The target was Ribonuclease 3 (RNase III domain) from Borreliella afzelii.

Target sequence: LSEFLENLSIDFNNFDLLNTALSHSSYSNELDQKSDNNERLEFLGDSVLNLIITDHLYKTYPNKSEGELSKARSYIVSEDSLSSIAREIDLGSYILLGRGEESNDGRNKKGILADAIEAFVGAIYLDSG

Starting minibinder sequence: SEEEERRRRRLRRMEMIQEILILFARPALKQFKKEADELIEMTDDEEEKEEIREAKDEGTEAMEEEIENMERILEKLKRLLQ

Modelled complex:
Amino acid sequence: LSEFLENLSIDFNNFDLLNTALSHSSYSNELDQKSDNNERLEFLGDSVLNLIITDHLYKTYPNKSEGELSKARSYIVSEDSLSSIAREIDLGSYILLGRGEESNDGRNKKGILADAIEAFVGAIYLDSG
Amino acid sequence: SEEEERRRRRLRRMEMIQEILILFARPALKQFKKEADELIEMTDDEEEKEEIREAKDEGTEAMEEEIENMERILEKLKRLLQ
Repeated sequence: LSEFLENLSIDFNNFDLLNTALSHSSYSNELDQKSDNNERLEFLGDSVLNLIITDHLYKTYPNKSEGELSKARSYIVSEDSLSSIAREIDLGSYILLGRGEESNDGRNKKGILADAIEAFVGAIYLDSG
Repeated sequence: SEEEERRRRRLRRMEMIQEILILFARPALKQFKKEADELIEMTDDEEEKEEIREAKDEGTEAMEEEIENMERILEKLKRLLQ
């Protein structure tokens, strides 16, 4: 996991946050006590990502209309785009899945990968202070 | 001091923004090049292929320059936060 972060040039201090971001609900549901899963981090990460991408698009393309910027943002943060990014950085290898989800090839599912990338963004945000 | 703490919080926010932007930029460049190559392969007209290659090369250079700028900015921010 440390090597993964080094390859991305991401400084990370709170590894409990990172583990929560990587914990799919199927994994936490199999534990004796309910542990945190990545759903709340995904919720937060969605907002963080949209803000950062919107700010970047606004500054980079001052001559584009609101409609054009909104369309570009939707494309960048789409499930297809997020899952593709997760695959490129090999995030799926670190996702914690329950046995049933693992058997159904869950770590390669677009939805699970996309949710994990958003949760990862949420964790980066919280870890930054 | 309270002013120094405000300064550090801004620096950390800037660092976090750059980290997230770079995270998305590198795979986006790879995907852009892949889609350009697939489009070239699907195209029969040799003149149109060359136009696509030129667009691919120009887009790649622009995206690489932007990524290099982001990386340079991130390095400066990390040094300022030491």

All structures and binding outcomes here were computed, with each verdict resting on a predicted interface rather than a measurement.

The first variant combined p.Ile20Val and p.Lys78Leu and was predicted to be deleterious relative to the starting design. In the binder's first helix, Ile20 had packed against target Ile52 and Ile124, while Lys78 in the second helix had formed a salt bridge with target Asp11. The variant could not be placed reliably on the target. Valine offers less hydrophobic bulk and leucine cannot pair with a carboxylate, so either change could have been responsible.

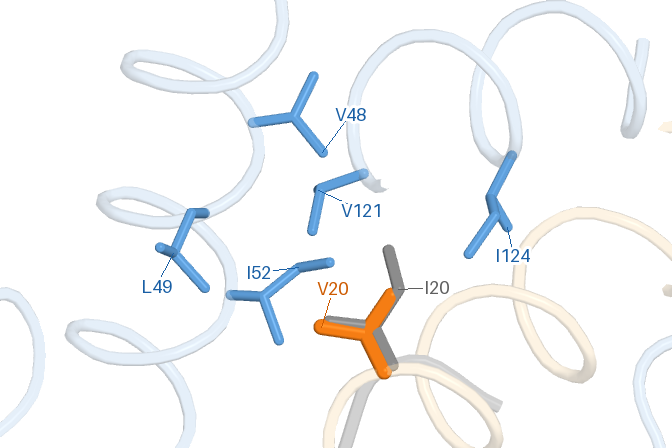
Binder p.Ile20Val near target Ile52, Val121 and Ile124, with the old side chain in gray, the new one in orange and target residues in blue. The close-ups each come from a single predicted structure, whose polar contacts are dashed; only those that persist from model to model count as bonds in the text.

Pairing p.Glu19Gln with p.Met42Glu was predicted to be neutral. Binder Glu19 had rested on target Ile10 and hydrogen bonded to the backbone of target Asp11, but it also sat close to that aspartate's negative charge. Glutamine removed the charge and kept the packing while losing the hydrogen bond, possibly an even trade. Binder position 42 had no consistent contact with either side chain.

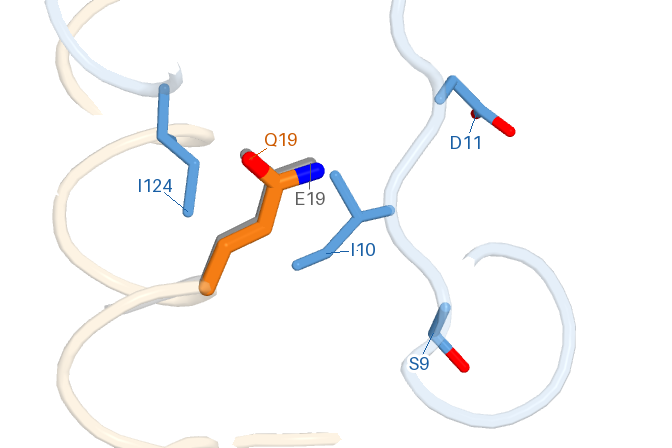
Binder p.Glu19Gln beside target Ser9, Ile10 and Asp11.

With p.Gln31Ile as its partner, p.Glu19Gln again gave a variant predicted to be neutral. This time binder Gln19 hydrogen bonded to the backbone of target Ser9 while staying against Ile10. Further along the first helix, Gln31 had only grazed target Ser84, and isoleucine made similarly faint contact with Ser84 and Tyr75. The starting design remained the baseline.

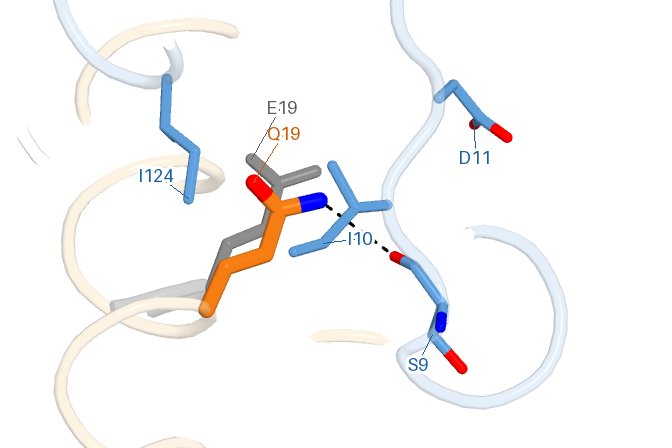
Binder p.Glu19Gln with the target loop residues Ser9, Ile10 and Asp11.

The combination of p.Glu15Tyr and p.Gln31Ile was predicted to be beneficial. Binder Glu15 had been another negative charge near target Asp11, whereas tyrosine packed against that residue and hydrogen bonded to it. Binder Ile31 now settled onto target Ser84 and Glu88. Elsewhere, binder Arg12 gained a hydrogen bond to the target's Ser128 backbone, and binder Arg26 bonded to target Ser9 and the Asn7 backbone, although binder Leu23 left target Ile89. Relief of charge repulsion was a plausible contributor, but neither substitution was tested alone. Both entered the baseline.

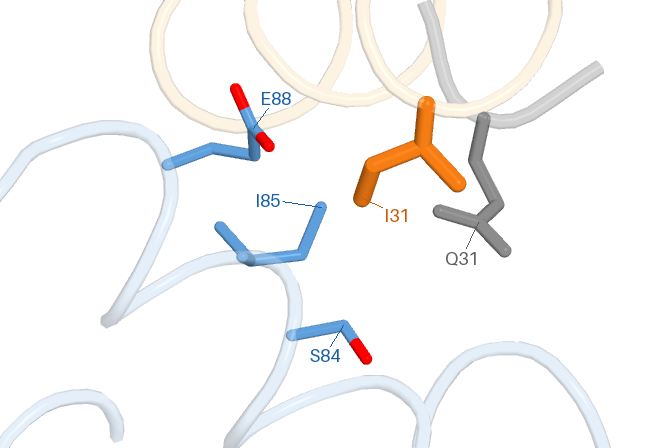
Binder p.Gln31Ile beside target Ser84, Ile85 and Glu88.

Next came p.Arg26Ile with p.Lys78Arg, a pair predicted to be deleterious. Isoleucine has no side-chain hydrogen bond donor, and binder position 26 lost its links to target Asn7 and Ser9 without finding a replacement. Binder Arg78 kept the salt bridge that lysine had made with target Asp11. The visible loss was therefore at position 26, making it the likelier cause.

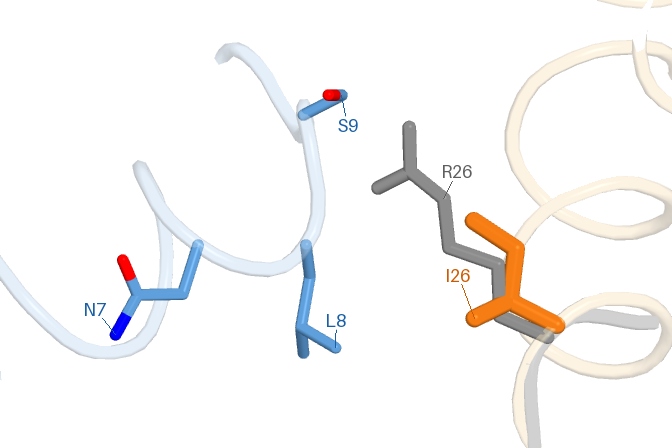
Binder p.Arg26Ile near target Asn7, Leu8 and Ser9.

The prediction for p.Lys30Tyr together with p.Ile31Met was also deleterious. In the baseline, binder Lys30 had lightly brushed target Glu88, and Ile31 had lain against Ser84 and Glu88. No dependable binding arrangement emerged for the variant. Removing a positive charge near a glutamate may have hurt, as may exchanging a compact branched side chain for a flexible one.

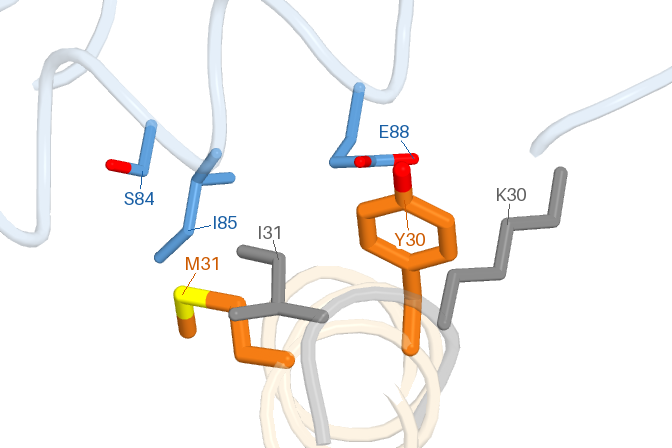
Binder p.Lys30Tyr and p.Ile31Met facing target Ser84, Ile85 and Glu88.

A variant carrying p.Glu19Gln and p.Pro27Ala was predicted to be deleterious. Binder Glu19 had held its place at target Ile10 and Asp11, and the ring of Pro27 had nestled among target Ile85, Glu88 and Ile89. The new complex was too uncertain to read. Since Gln19 had been tolerated earlier, suspicion fell on the alanine, which would both offer less surface and change the local backbone preferences.

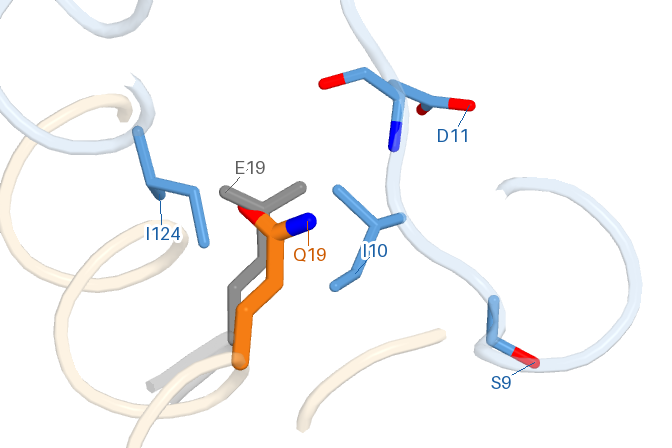
Binder p.Glu19Gln next to target Ser9, Ile10 and Asp11.

Introducing p.Phe24Trp and p.Arg26Ser was likewise predicted to be deleterious. Binder Phe24 had occupied a hydrophobic site formed by target Leu49, Leu82, Ile85 and Val121, while Arg26 had reached target Asn7 and Ser9. The modelling gave no trustworthy placement afterwards. Tryptophan may have been too large for the site and serine too short to reach the loop, but the effects could not be separated.

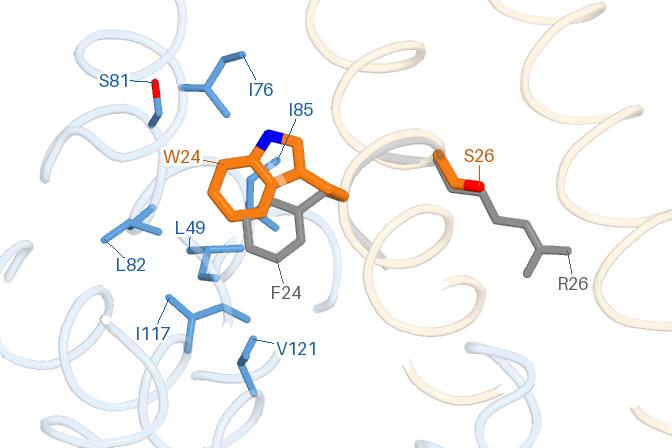
Binder p.Phe24Trp and p.Arg26Ser, with target residues including Leu49, Leu82, Ile85 and Val121.

For p.Tyr15Lys plus p.Glu19Gln, the predicted effect was beneficial. Binder Lys15 replaced the tyrosine's hydrogen bond and packing with a salt bridge to target Asp11. Binder Gln19 stayed on target Ile10 and hydrogen bonded to Asp11 without bringing a like charge. The salt bridge from binder Lys78 was lost. Still, the aspartate now faced a cation and a neutral donor where the starting design had offered glutamates, which probably suited it better. This variant became the baseline.

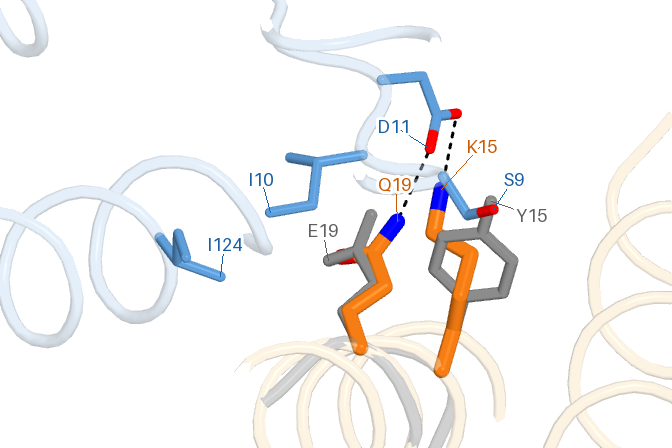
Binder p.Tyr15Lys and p.Glu19Gln around target Ser9, Ile10 and Asp11.

Combining p.Arg12Phe with p.Gln19Asp was predicted to be strongly deleterious. Binder Arg12 had packed on target Ser128 and hydrogen bonded to its backbone, and Gln19 had engaged target Ile10 and Asp11. No credible complex was obtained. Phenylalanine could not supply the arginine's hydrogen bond, and aspartate returned a negative charge to the vicinity of Asp11 on a shorter side chain, so both were reasonable suspects.

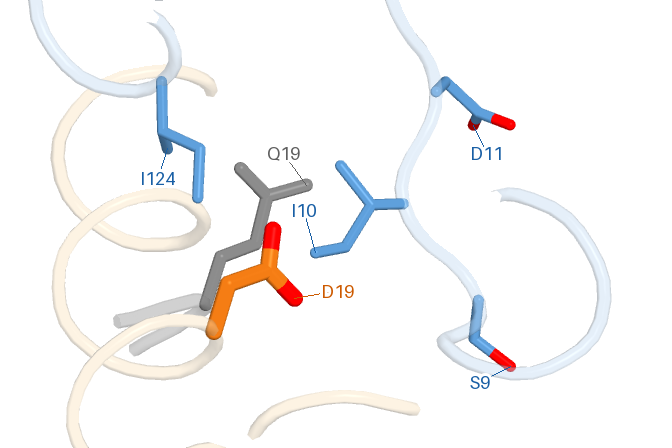
Binder p.Gln19Asp near target Ser9, Ile10 and Asp11.

The p.Leu23Met and p.Met70Tyr variant was predicted to be deleterious. Binder Leu23 had packed on target Leu8 and Phe120, whereas methionine contacted Ile89, Phe120 and Ile124. In the second helix, Tyr70 hydrogen bonded to target His56, which Met70 had scarcely reached. However, binder Ile20 and Phe24 both lost target Val121, and Pro27 lost target Ile89. The new contacts seemed to come at the expense of the neighbouring hydrophobic fit.

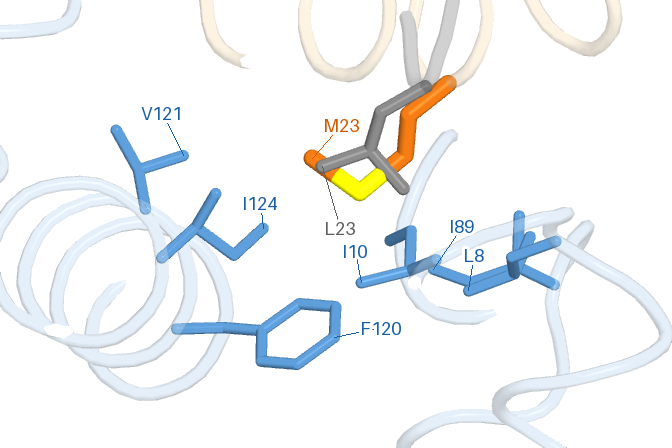
Binder p.Leu23Met among target Leu8, Ile89, Phe120 and Ile124.

Together, p.Ile17Glu and p.Glu66Leu were predicted to be neutral. Binder Glu17 packed on target Ile52 as isoleucine had, presumably through its methylene groups. Binder Leu66 gave up the glutamate's hydrogen bond to target His56 and kept only a glancing contact, while binder Arg13 gained packing on target Tyr125. Neither Ile17 nor the His56 bond appeared essential, and the baseline was kept.

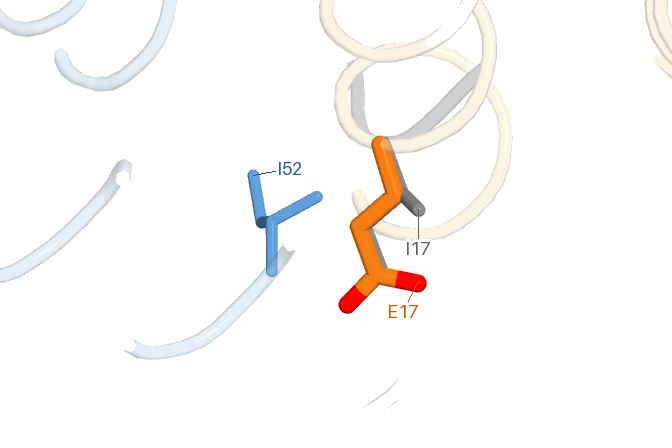
Binder p.Ile17Glu beside target Ile52.

With p.Leu23Glu and p.Met70Ala, the design change was predicted to be strongly deleterious. Binder Leu23 had sat against target Leu8 and Phe120, while Met70 had been marginal at target His56. The variant had no reliable docked position. Burying a carboxylate among nonpolar residues would be costly, although shrinking Met70 might also have disturbed the packing of the binder's own helices.

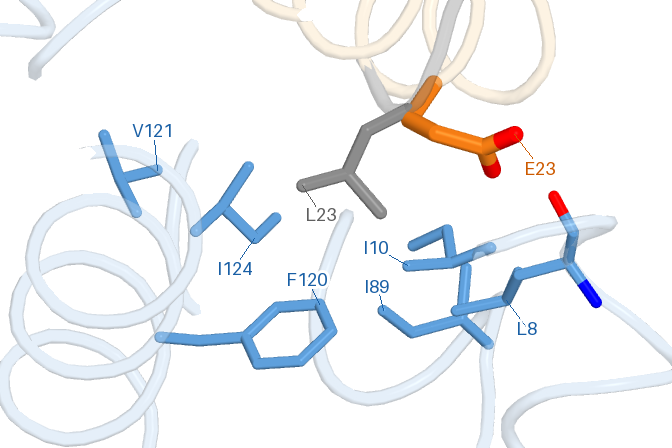
Binder p.Leu23Glu near target Leu8, Ile10, Ile89 and Phe120.

The substitutions p.Pro27Tyr and p.Ile31Asn were jointly predicted to be deleterious. Binder Tyr27 packed on target Ser81, Ser84 and Ile85, abandoning the proline's contacts with Glu88 and Ile89. Binder Asn31 traded packing on target Ser84 and Ile85 for a hydrogen bond to Tyr75. Other gains included a salt bridge from binder Lys30 to target Glu88, but binder Ile20 lost target Ile124 and Leu23 moved from target Leu8 and Phe120 to Ile85. This suggested a shifted helix whose new polar contacts did not repay the lost packing.

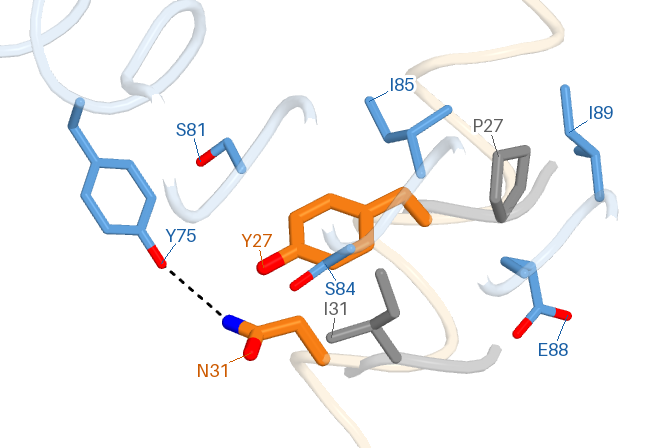
Binder p.Pro27Tyr and p.Ile31Asn with target Tyr75, Ser81, Ser84, Ile85, Glu88 and Ile89.

Applying p.Ile20Tyr alongside p.Pro27Leu was predicted to be strongly deleterious. Binder Ile20 had fitted between target Ile52, Val121 and Ile124, and Pro27 against target Ile85, Glu88 and Ile89. The resulting placement was too uncertain to interpret. Both replacements were larger and may have crowded the interface. Since variants with smaller residues at these positions had also fared poorly, shape probably mattered more than bulk.

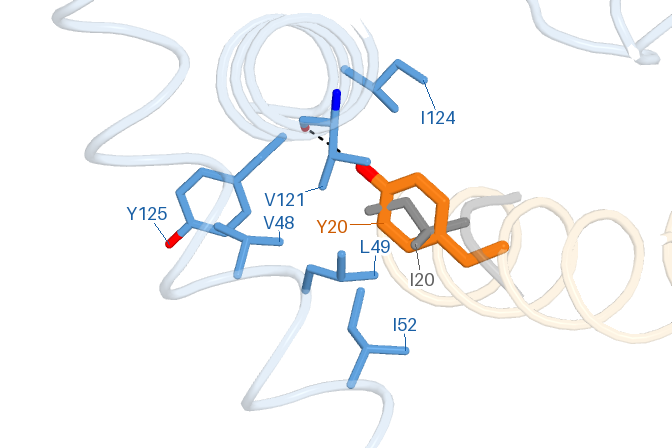
Binder p.Ile20Tyr surrounded by target Leu49, Ile52, Val121 and Ile124.

A neutral effect was predicted for p.Gln19Thr with p.Ile31Arg. Binder Thr19 kept the packing on target Ile10 but not the hydrogen bond to Asp11. Binder Arg31 left target Ser84 and Ile85 to lie along Tyr75 and Ser81, hydrogen bonding to the tyrosine, as did binder Glu35. Binder Leu23 exchanged target Leu8 for Ile85 and Ile89, while Pro27 lost target Ile89 and Lys34 lost its salt bridge to target Glu88. Gains and losses apparently balanced, and neither substitution was retained.

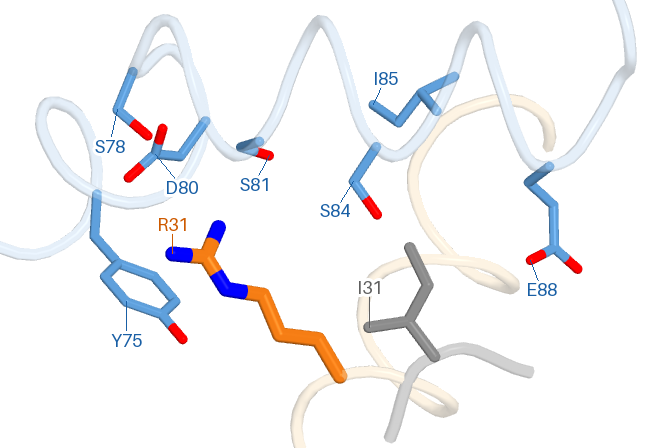
Binder p.Ile31Arg near target Tyr75, Ser81, Ser84 and Ile85.

In the binder's second helix, p.Met70Ser and p.Leu74Tyr were predicted to be strongly deleterious. Met70 and Leu74 had only skimmed target His56 and Ser9, respectively, yet the variant yielded no convincing complex. Such slight contacts did not explain the result. One possibility was that these residues supported the binder's fold.

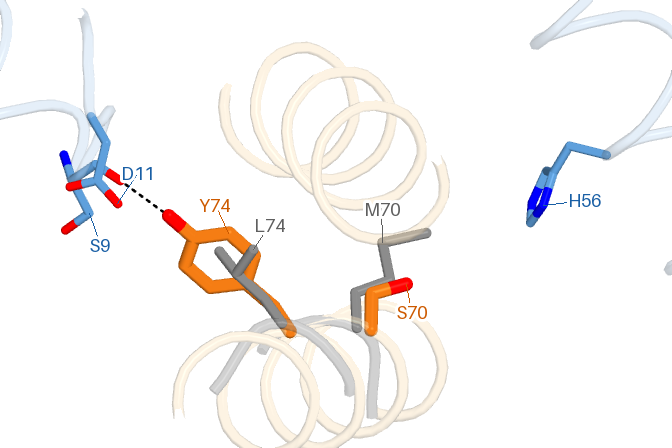
Binder p.Met70Ser and p.Leu74Tyr with target Ser9, Asp11 and His56.

The pairing of p.Phe32Tyr with p.Lys78Arg was predicted to be strongly beneficial. Binder Lys78 had by now only a weak touch on target Ser9 and Asp11. Arginine, whose guanidinium can donate hydrogen bonds in several directions, formed a salt bridge to Asp11 and bonded to the Ser9 backbone. Binder Gln19 gained a bond to the target's Asp11 backbone and Leu23 picked up target Ile10, while binder Glu66 lost its bond to target His56. Binder position 32 made no lasting contact before or after. Arg78 offered the more visible explanation, but it had earlier appeared in a deleterious pair, and an indirect role for Tyr32 remained possible. Both were carried into the baseline.

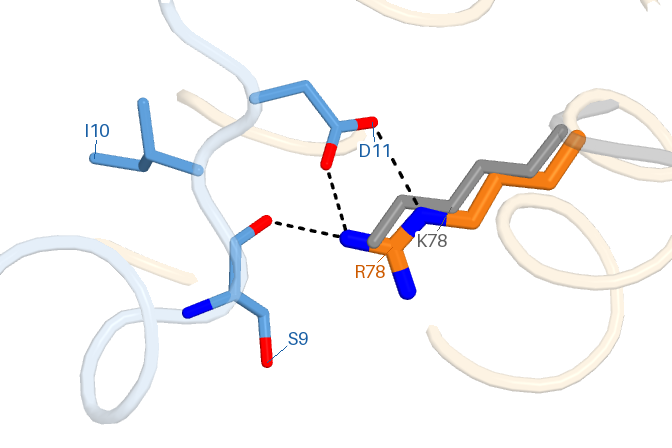
Binder p.Lys78Arg beside target Ser9, Ile10 and Asp11.

Adding p.Arg13Met and p.Ala28Leu was predicted to be neutral. Binder Met13 packed on target Tyr125 and Leu28 on target Ile76 and Ile85, where the old side chains had made little contact. Binder Phe24 also reached target Ile117, while Lys30 came away from target Glu88. The extra hydrophobic contact brought no clear predicted gain, so the baseline stood.

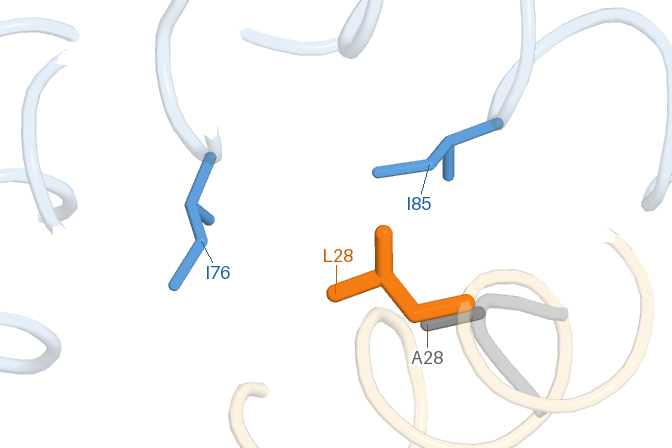
Binder p.Ala28Leu next to target Ile76 and Ile85.

The best design overall carried p.Glu15Lys, p.Glu19Gln, p.Gln31Ile, p.Phe32Tyr and p.Lys78Arg. It had a confidently modelled interface and was predicted to bind far better than the starting design.

Final sequence: SEEEERRRRRLRRMKMIQQILILFARPALKIYKKEADELIEMTDDEEEKEEIREAKDEGTEAMEEEIENMERILEKLRRLLQ

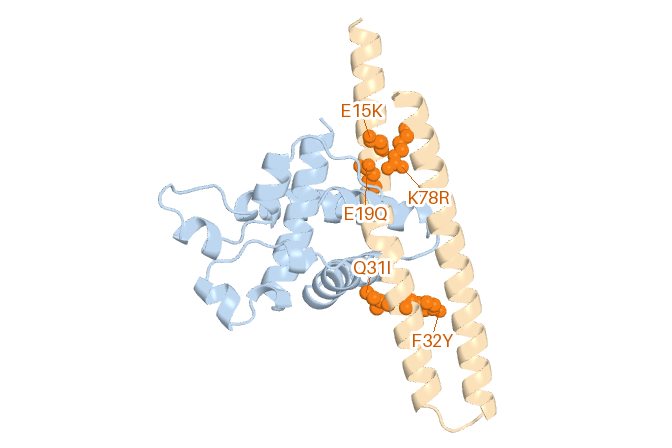
The whole final complex, with the target in pale blue, the binder in pale orange and side chains that differ from the start as orange spheres.

For this target, the predictions favored a closely fitted hydrophobic face on the binder's first helix. Its centre was Ile20 against target Ile52 and Ile124, Leu23 against target Leu8, Ile10 and Phe120, Phe24 against target Leu49, Leu82, Ile85 and Val121, and Pro27 against target Ile85, Glu88 and Ile89. Binder Met16 and Leu21 extended this face but were never varied.

Around it, the predictions favored positive or neutral polar partners for the target's acidic residues: binder Lys15, Gln19 and Arg78 at Asp11, and binder Lys30 and Lys34 at Glu88. Binder Arg12, which bonded to the target's Ser128 backbone, also looked worth keeping. So did Arg26, although its loop contacts did not persist in the final model. Binder positions 17 and 66 appeared more permissive, and position 31 accepted isoleucine or arginine.

The changes to avoid, as inferred from these paired substitutions, were resizing binder residues 20, 24 or 27, replacing Leu23 (especially with a charge), placing acids near target Asp11, and disturbing binder Met70 and Leu74 despite their slight contact with the target.